The target is the hydrogenase maturation factor HypA, from an unclassified member of Candidatus Margulisiibacteriota.

Target sequence: MLINESTVMHEMSIAQNIMDLCLEEGKKAKAEKIIKINIRIGRLTGIVSDSLTFCFDIMKEGTIADNAEMMIITNPVRLRCKKCETEYVVDDLPWMCANCDSLRYSIISGNEFYIESIELE

Starting minibinder: RRRARIYLVWRFDPERGEYVLPIALEQREGDPEPRLYSVAPPTPGVPAPSPEEVEEFRARVARQ

All structures and outcomes here are computed: a prediction of the complex, not an experiment, decides how each mutant fares.

## Mutant 1: W10P

W10P leaves computed binding about level. The change trades a large aromatic side chain in the binder's first strand for proline. Neither version settles into a reliable position on the target, so there are no contacts to compare. The starting design remains the template, the sequence on which the next mutant is built.

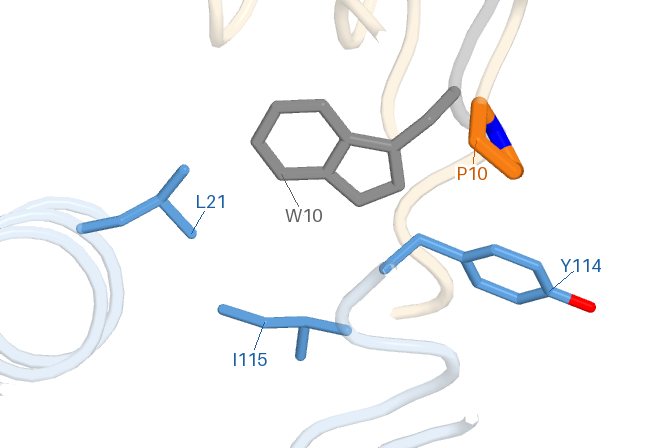
W10P beside target Leu21, Tyr114 and Ile115, with the old side chain in gray, the new one in orange and target residues in blue. Each close-up shows one of several predicted models, with close polar atoms joined by dashes; the text counts only contacts that most of the models share.

## Mutant 2: I6A

I6A is expected to hurt. Alanine offers less hydrophobic surface than isoleucine and is less suited to a strand, either of which could matter here in the first strand. With placement uncertain before and after, contacts cannot explain the result. The template stays.

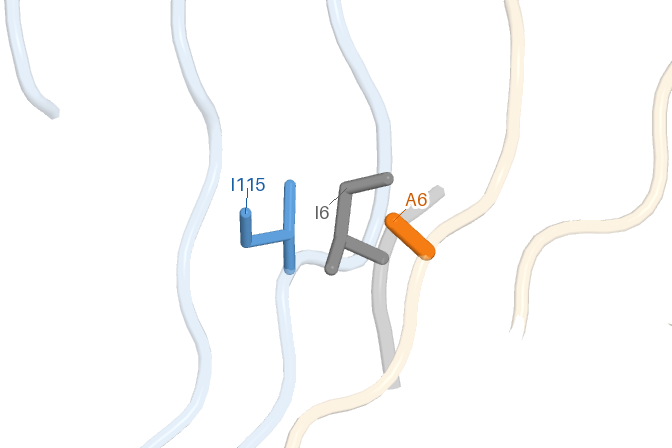
I6A near target Ile115, with the old binder laid onto the new pose.

## Mutant 3: I6V/W10V/Y37S

The calculation is indifferent to I6V/W10V/Y37S. All three changes shrink side chains, two in the first strand and one in the third. The binder still has no well-defined place on the target, and none is kept.

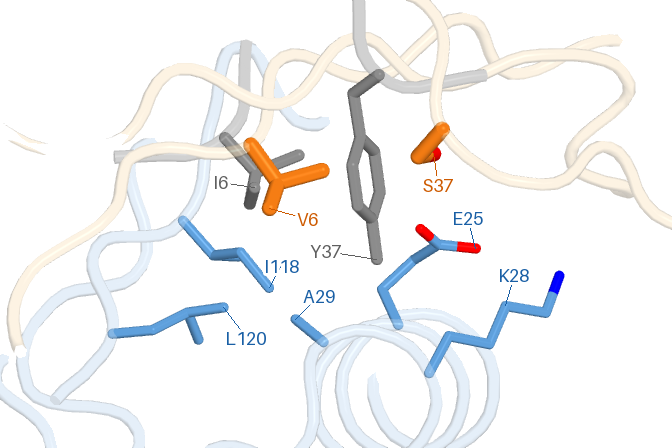
I6V and Y37S with target Glu25, Lys28, Ala29, Ile118 and Leu120.

## Mutant 4: A4G

With A4G, computed binding goes up. The binder now docks in a defined way, and Gly4 in its first strand forms a backbone hydrogen bond with target Leu120. The strand pairs with a target strand, as neighbors do in a β-sheet. Losing the methyl group may give the backbone the room or flexibility to make this pairing. This mutant becomes the template.

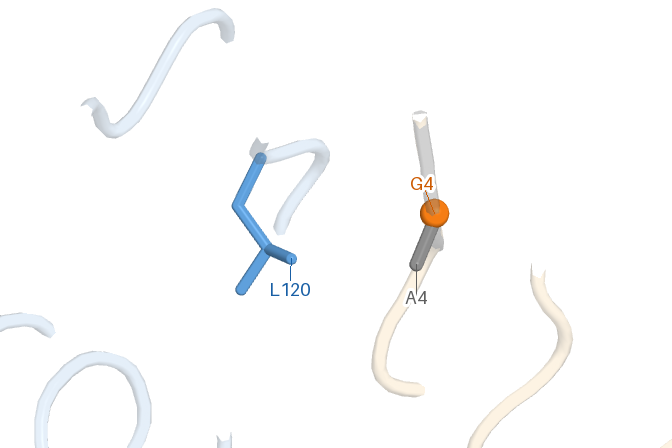
A4G next to target Leu120.

## Mutant 5: S38Y

S38Y makes no real difference to computed binding. Ser38, in the binder's third strand, only grazes target Lys28, whereas tyrosine lies against target Glu25 and hydrogen bonds to it. Binder Tyr7 also gains contact with target Ser117, but binder Tyr37 loses its hydrogen bond to the Glu25 backbone. Gains and losses may cancel, and the template is unchanged.

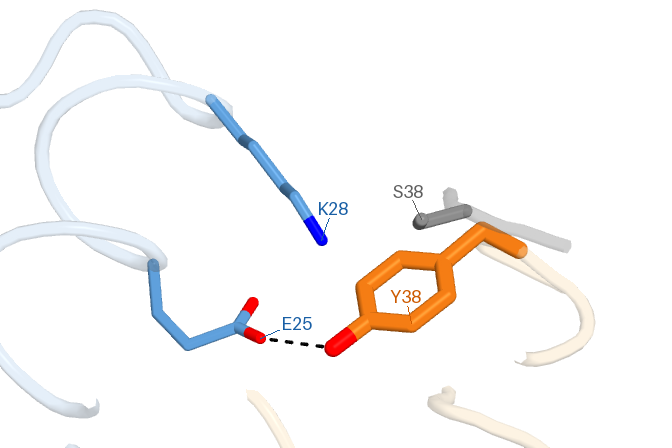
S38Y with target Glu25 and Lys28.

## Mutant 6: L8I/W10P/F12P

L8I/W10P/F12P is strongly disfavored by the calculation. In the template, binder Leu8 rests against target Leu21, Glu25 and Ile115 and pairs its backbone with Glu116. Binder Trp10 touches target Leu21 and Tyr114 and hydrogen bonds to the Ile115 backbone, while Phe12 makes no lasting contact. The mutant cannot be placed reliably. Altering so much of the pairing strand may disturb its shape, but no single change can be blamed. All are discarded.

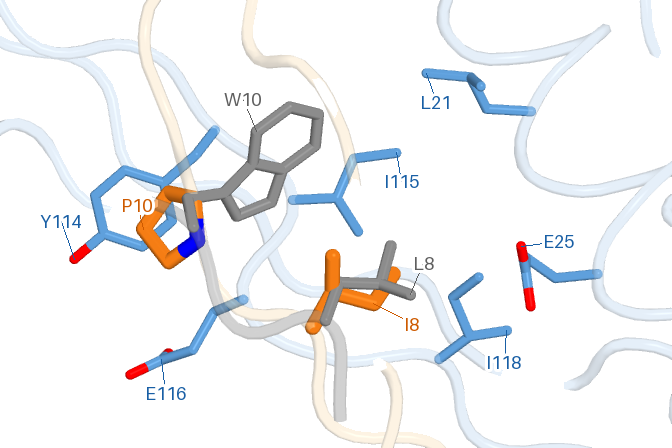
L8I and W10P with target Leu21, Glu25, Tyr114, Ile115, Glu116 and Ile118.

## Mutant 7: Y37L

Y37L is expected to help. Binder Tyr37 lies against target Lys28 and Ala29 and hydrogen bonds to the backbone of Glu25 and Ala29. Leucine keeps the packing without those bonds. Meanwhile, binder Ile6 gains contact with target Glu25 and Ala29, and binder Arg5 hydrogen bonds to target Ser117. The smaller side chain perhaps lets the first strand settle closer to the target's helix. Y37L joins the template.

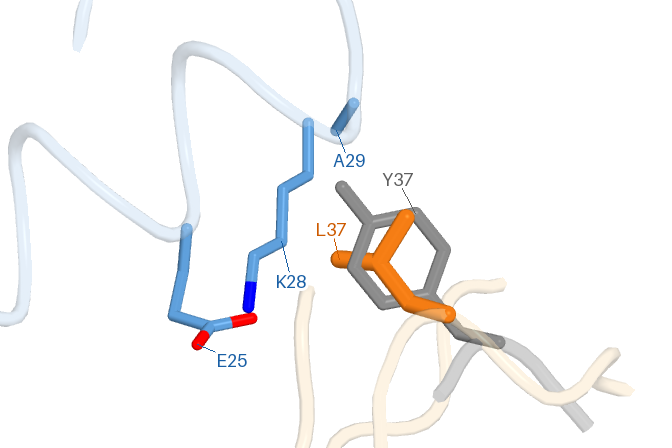
Y37L with target Glu25, Lys28 and Ala29.

## Mutant 8: R2M/R3Y/I6L/Y19K

Computed binding goes down sharply with R2M/R3Y/I6L/Y19K. In the template, binder Ile6 fits against target Glu25, Ala29 and Leu120 and pairs its backbone with Ile118. Binder Arg3 touches target Ile35, Tyr19 touches Glu112, and Arg2 only brushes Leu120 and Glu121. The mutant loses its defined position. Reshaping residue 6 or removing positive charge near the acidic target strand could each contribute. The template stays.

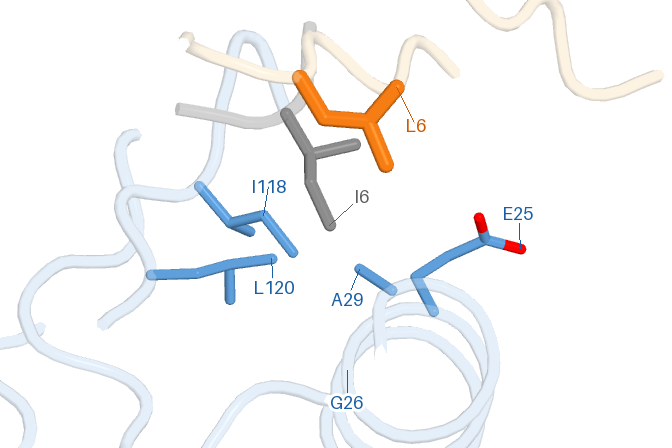
I6L with target Glu25, Gly26, Ala29, Ile118 and Leu120.

## Mutant 9: L8Y/W10P/L21E/R58L

The calculation favors L8Y/W10P/L21E/R58L. Binder Leu8 touches target Leu21 and Ile115. Tyr8 keeps the backbone pairing with target Glu116, spreads over Glu25 and the stretch from Ile115 to Ile118, and hydrogen bonds to Glu25. A ring tipped with a hydroxyl suits a site that combines hydrophobic surface with a carboxylate.

Binder Pro10 keeps tryptophan's contact with target Tyr114, but loses the contact with Leu21 and the hydrogen bond to Ile115. Binder positions 21 and 58 make no steady contact before or after. Elsewhere, binder Arg3 gains a salt bridge with target Glu121, while Arg5 loses its hydrogen bond to Ser117. Tyr8 is a plausible contributor, but the four changes arrive together, and all enter the template.

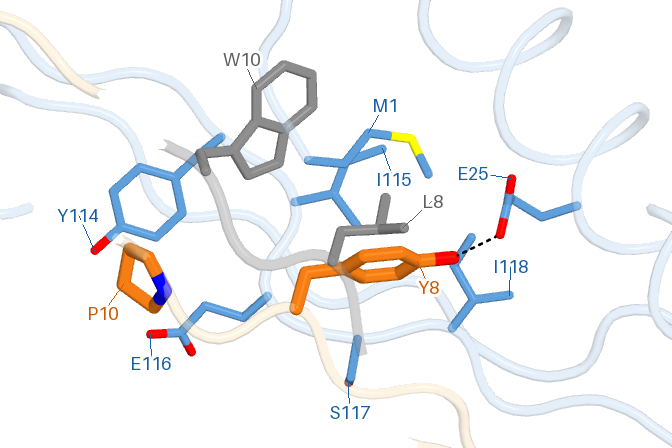
L8Y and W10P with target Glu25, Tyr114, Ile115, Glu116, Ser117 and Ile118.

## Mutant 10: Y8I/E18R/E21P

Y8I/E18R/E21P is expected to hurt badly. In place of tyrosine's broad packing and hydrogen bonds, binder Ile8 makes only glancing contact with target Glu25, Ile115 and Glu116. Binder Pro10 also leaves target Tyr114. Positions 18 and 21, in the binder's second strand, have no steady target contact, so suspicion falls on position 8, without proof. Nothing is kept.

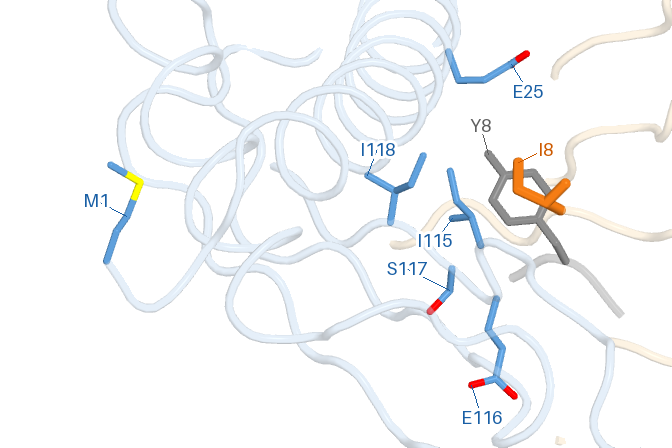
Y8I with target Glu25, Ile115, Glu116, Ser117 and Ile118.

## Mutant 11: Y8I

Y8I alone sends computed binding far down. Isoleucine keeps the backbone pairing with target Glu116 and touches Leu21 and Ile115, but it cannot hydrogen bond to Glu25 and covers less of the target strand. The binder shifts, and its Arg3 loses a salt bridge with target Glu119. New contacts, including a salt bridge from binder Arg1 to target Glu32, do not compensate. This isolates the importance of the tyrosine side chain, which the template retains.

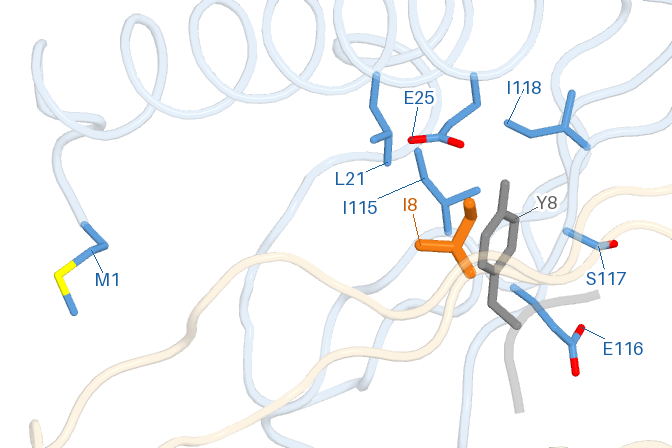
Y8I with target Leu21, Glu25, Ile115, Glu116, Ser117 and Ile118.

## Mutant 12: R5L

The calculation heavily disfavors R5L. Binder Arg5 lies across target Ser117 and Glu119 and forms a salt bridge with the latter. With leucine, the binder has no dependable placement. Leucine can supply packing but no charge, which suggests that this polar patch calls for a long, positive side chain. Arg5 stays.

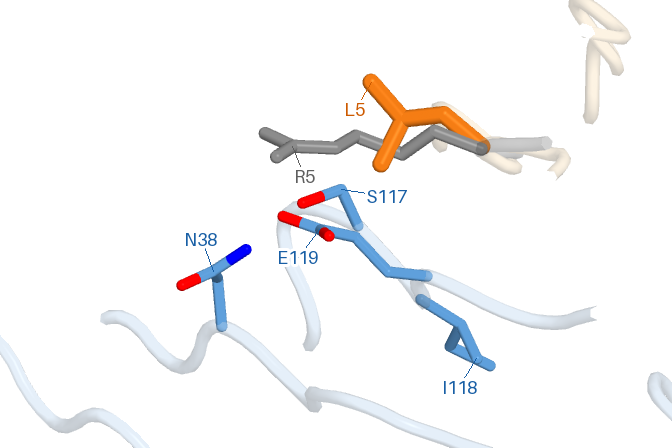
R5L with target Asn38, Ser117, Ile118 and Glu119.

## Mutant 13: R2E/Y8I/F12P

With R2E/Y8I/F12P, computed binding goes down steeply. Binder Ile8 keeps only the contact with target Ile115 and the backbone pairing with Glu116, and binder Phe57 loses contact with Glu116. Binder position 2 still just skims target Leu120 and Glu121, and position 12 remains without a steady partner. Y8I is costly enough alone to account for the result, so the other changes are hard to judge. The template stays.

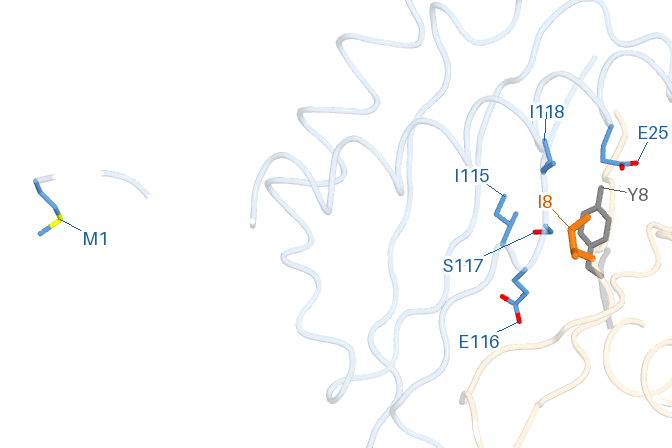
Y8I beside target Glu25 and the stretch from Ile115 to Ile118.

## Mutant 14: R5F/Y7T/V61Y/Q64Y

R5F/Y7T/V61Y/Q64Y is expected to hurt a great deal. No reliable docking remains. In the template, binder Arg5 forms its salt bridge with target Glu119, and Tyr7 lightly touches Glu116 and Ser117. Val61, in the binder's helix, rests on target Glu116, while the terminal Gln64 hydrogen bonds to Lys36 and Asn38 and touches Ile73. Another uncharged residue at position 5 echoes R5L, though the other changes may add to the damage. None is kept.

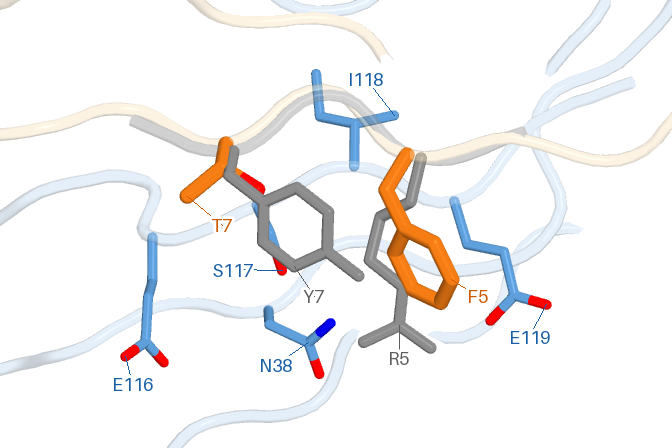
R5F and Y7T with target Asn38, Glu116, Ser117, Ile118 and Glu119.

## Mutant 15: Y7F/Y8I/E18R

Y7F/Y8I/E18R is strongly disfavored by the calculation. Binder Phe7 sits more firmly on target Ser117 than tyrosine does, and position 18 still has no steady contact. Binder Ile8 reaches target Ile115 and Ile118 but lacks the hydrogen bond to Glu25. The binder shifts, and its Arg3 loses the salt bridge with target Glu119, much as with Y8I alone. The template stands.

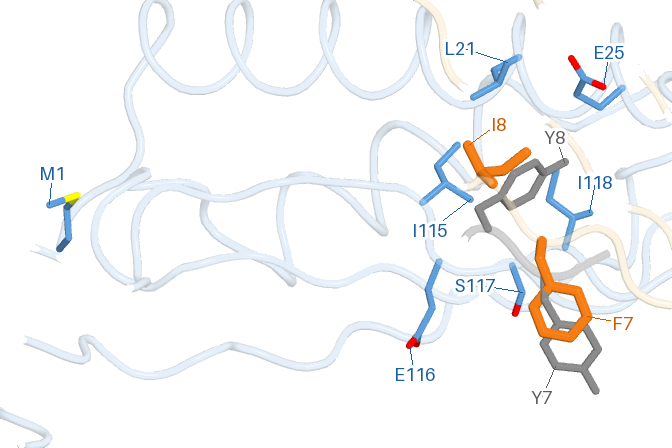
Y7F and Y8I with target Leu21, Glu25, Ile115, Glu116, Ser117 and Ile118.

## Mutant 16: Y8E

Computed binding goes down sharply with Y8E, and the binder's placement becomes uncertain. Glutamate lacks the ring that covers target Ile115 to Ile118, and it puts a negative charge where tyrosine hydrogen bonds to target Glu25. Lost packing and repulsion probably act together. Tyr8 stays.

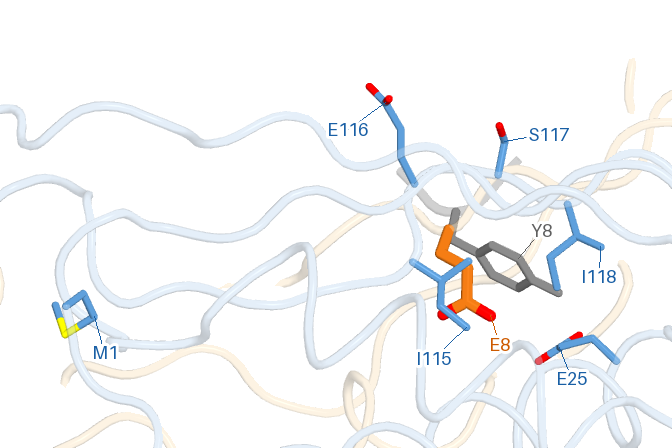
Y8E with target Glu25, Ile115, Glu116, Ser117 and Ile118.

## Mutant 17: E18R/E21P/P22S

E18R/E21P/P22S is favored by the calculation. All three positions lie in the binder's second strand, and none contacts the target steadily before or after. Binder Arg5 regains its hydrogen bond to target Ser117, while Arg3 loses its salt bridge with Glu119 and Gln64 its hydrogen bond to Lys36. These contacts do not explain the gain. A subtle change in the fold, or less negative charge near an acidic surface, might. The three changes enter the template, and their success here further implicates Y8I in mutant 10.

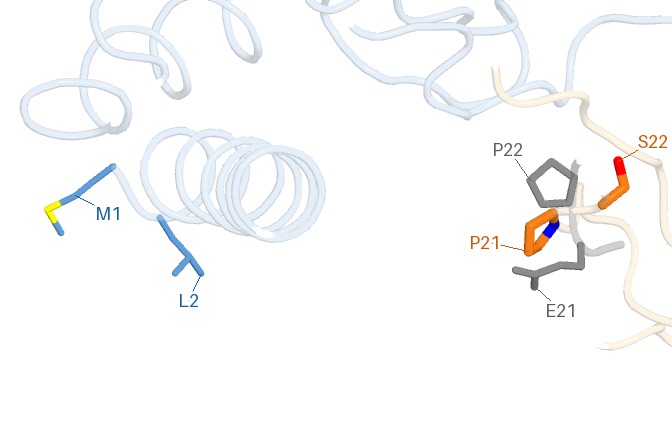
E21P and P22S near target Met1 and Leu2.

## Mutant 18: R2E

R2E is expected to hurt. Either side chain, in the binder's opening loop, only brushes target Leu120 and Glu121, so direct contacts offer no explanation. Reversing the charge near target Glu121 may be unfavorable even at a distance. The template keeps Arg2.

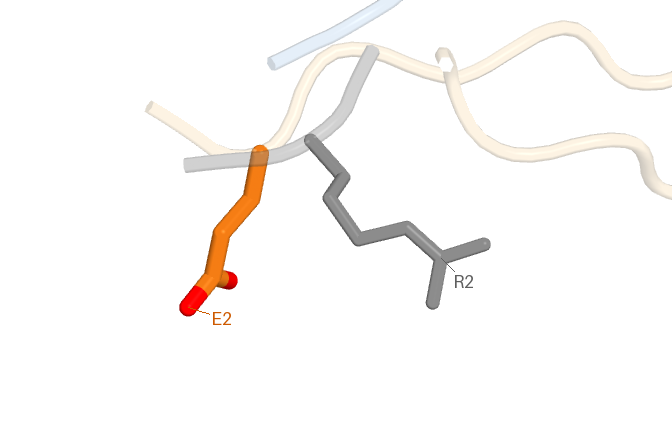
R2E, with no target residue close enough to be drawn.

## Mutant 19: Y8L/P10W/E33P/A62R

For Y8L/P10W/E33P/A62R, computed binding goes far down. Binder Leu8 touches target Glu25 and Ile115 and keeps the backbone pairing, but loses the hydrogen bond to Glu25. Binder Trp10 adds contact with target Leu21 and Ile115, including a hydrogen bond to the Ile115 backbone. Positions 33 and 62 have no steady contact. The binder shifts, and its Tyr19 leaves target Glu112 and Tyr114. Losing Tyr8 is the likeliest cause, though it is not isolated here, and the changes are discarded.

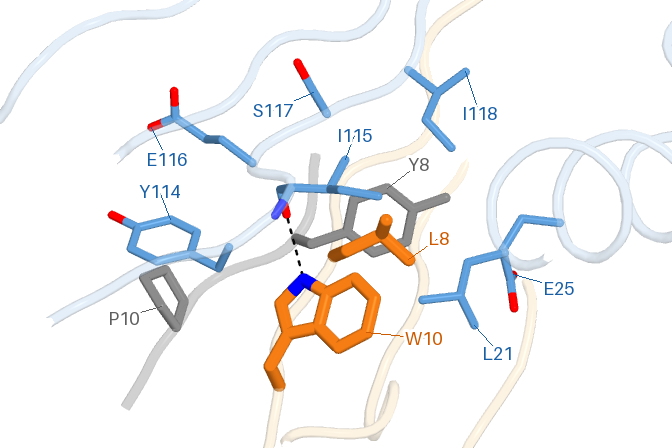
Y8L and P10W with target Leu21, Glu25, Tyr114, Ile115, Glu116, Ser117 and Ile118.

## What the target wants

The best design is mutant 17, which differs from the start by A4G/L8Y/W10P/E18R/L21P/P22S/Y37L/R58L. Its predicted binding is far better than the start's, and its interface is modelled with confidence.

Final sequence: RRRGRIYYVPRFDPERGRYVPSIALEQREGDPEPRLLSVAPPTPGVPAPSPEEVEEFLARVARQ

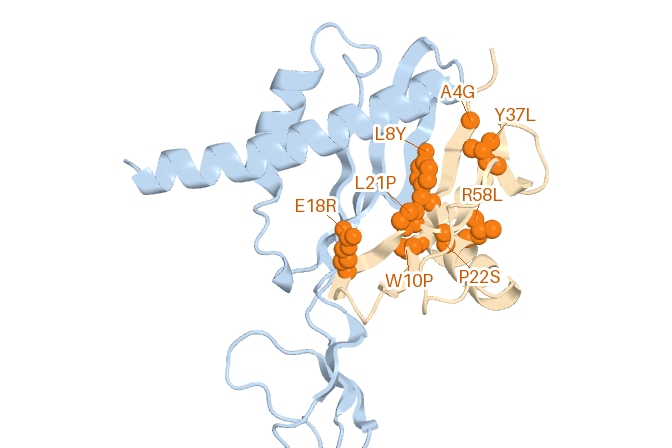
The whole final complex, with the target in pale blue, the binder in pale orange and side chains that differ from the start as orange spheres.

The predictions favor a binder that extends the target's sheet, with binder Gly4, Ile6 and Tyr8 pairing their backbones with target Leu120, Ile118 and Glu116. Position 4 does better as glycine than as alanine, and position 6 fares well as isoleucine against target Leu120. Position 8 favors tyrosine, whose ring covers target Ile115 to Ile118 while its hydroxyl reaches Glu25. Position 5 favors arginine, lying across target Ser117 and Glu119.

Around this core, binder Arg1 forms a salt bridge with target Glu32, Pro10 and Tyr19 rest on Tyr114, and the binder's helix meets Glu116 through Phe57, Arg60 and Val61. These contacts are modelled, but their separate worth is untested. At binder position 37, leucine is preferred to tyrosine.

The calculation argues against aliphatic or acidic replacements for Tyr8, hydrophobic replacements for Arg5, alanine at position 6 and negative charge at position 2. Extra contacts elsewhere do not make up for losing Tyr8 in any mutant tried.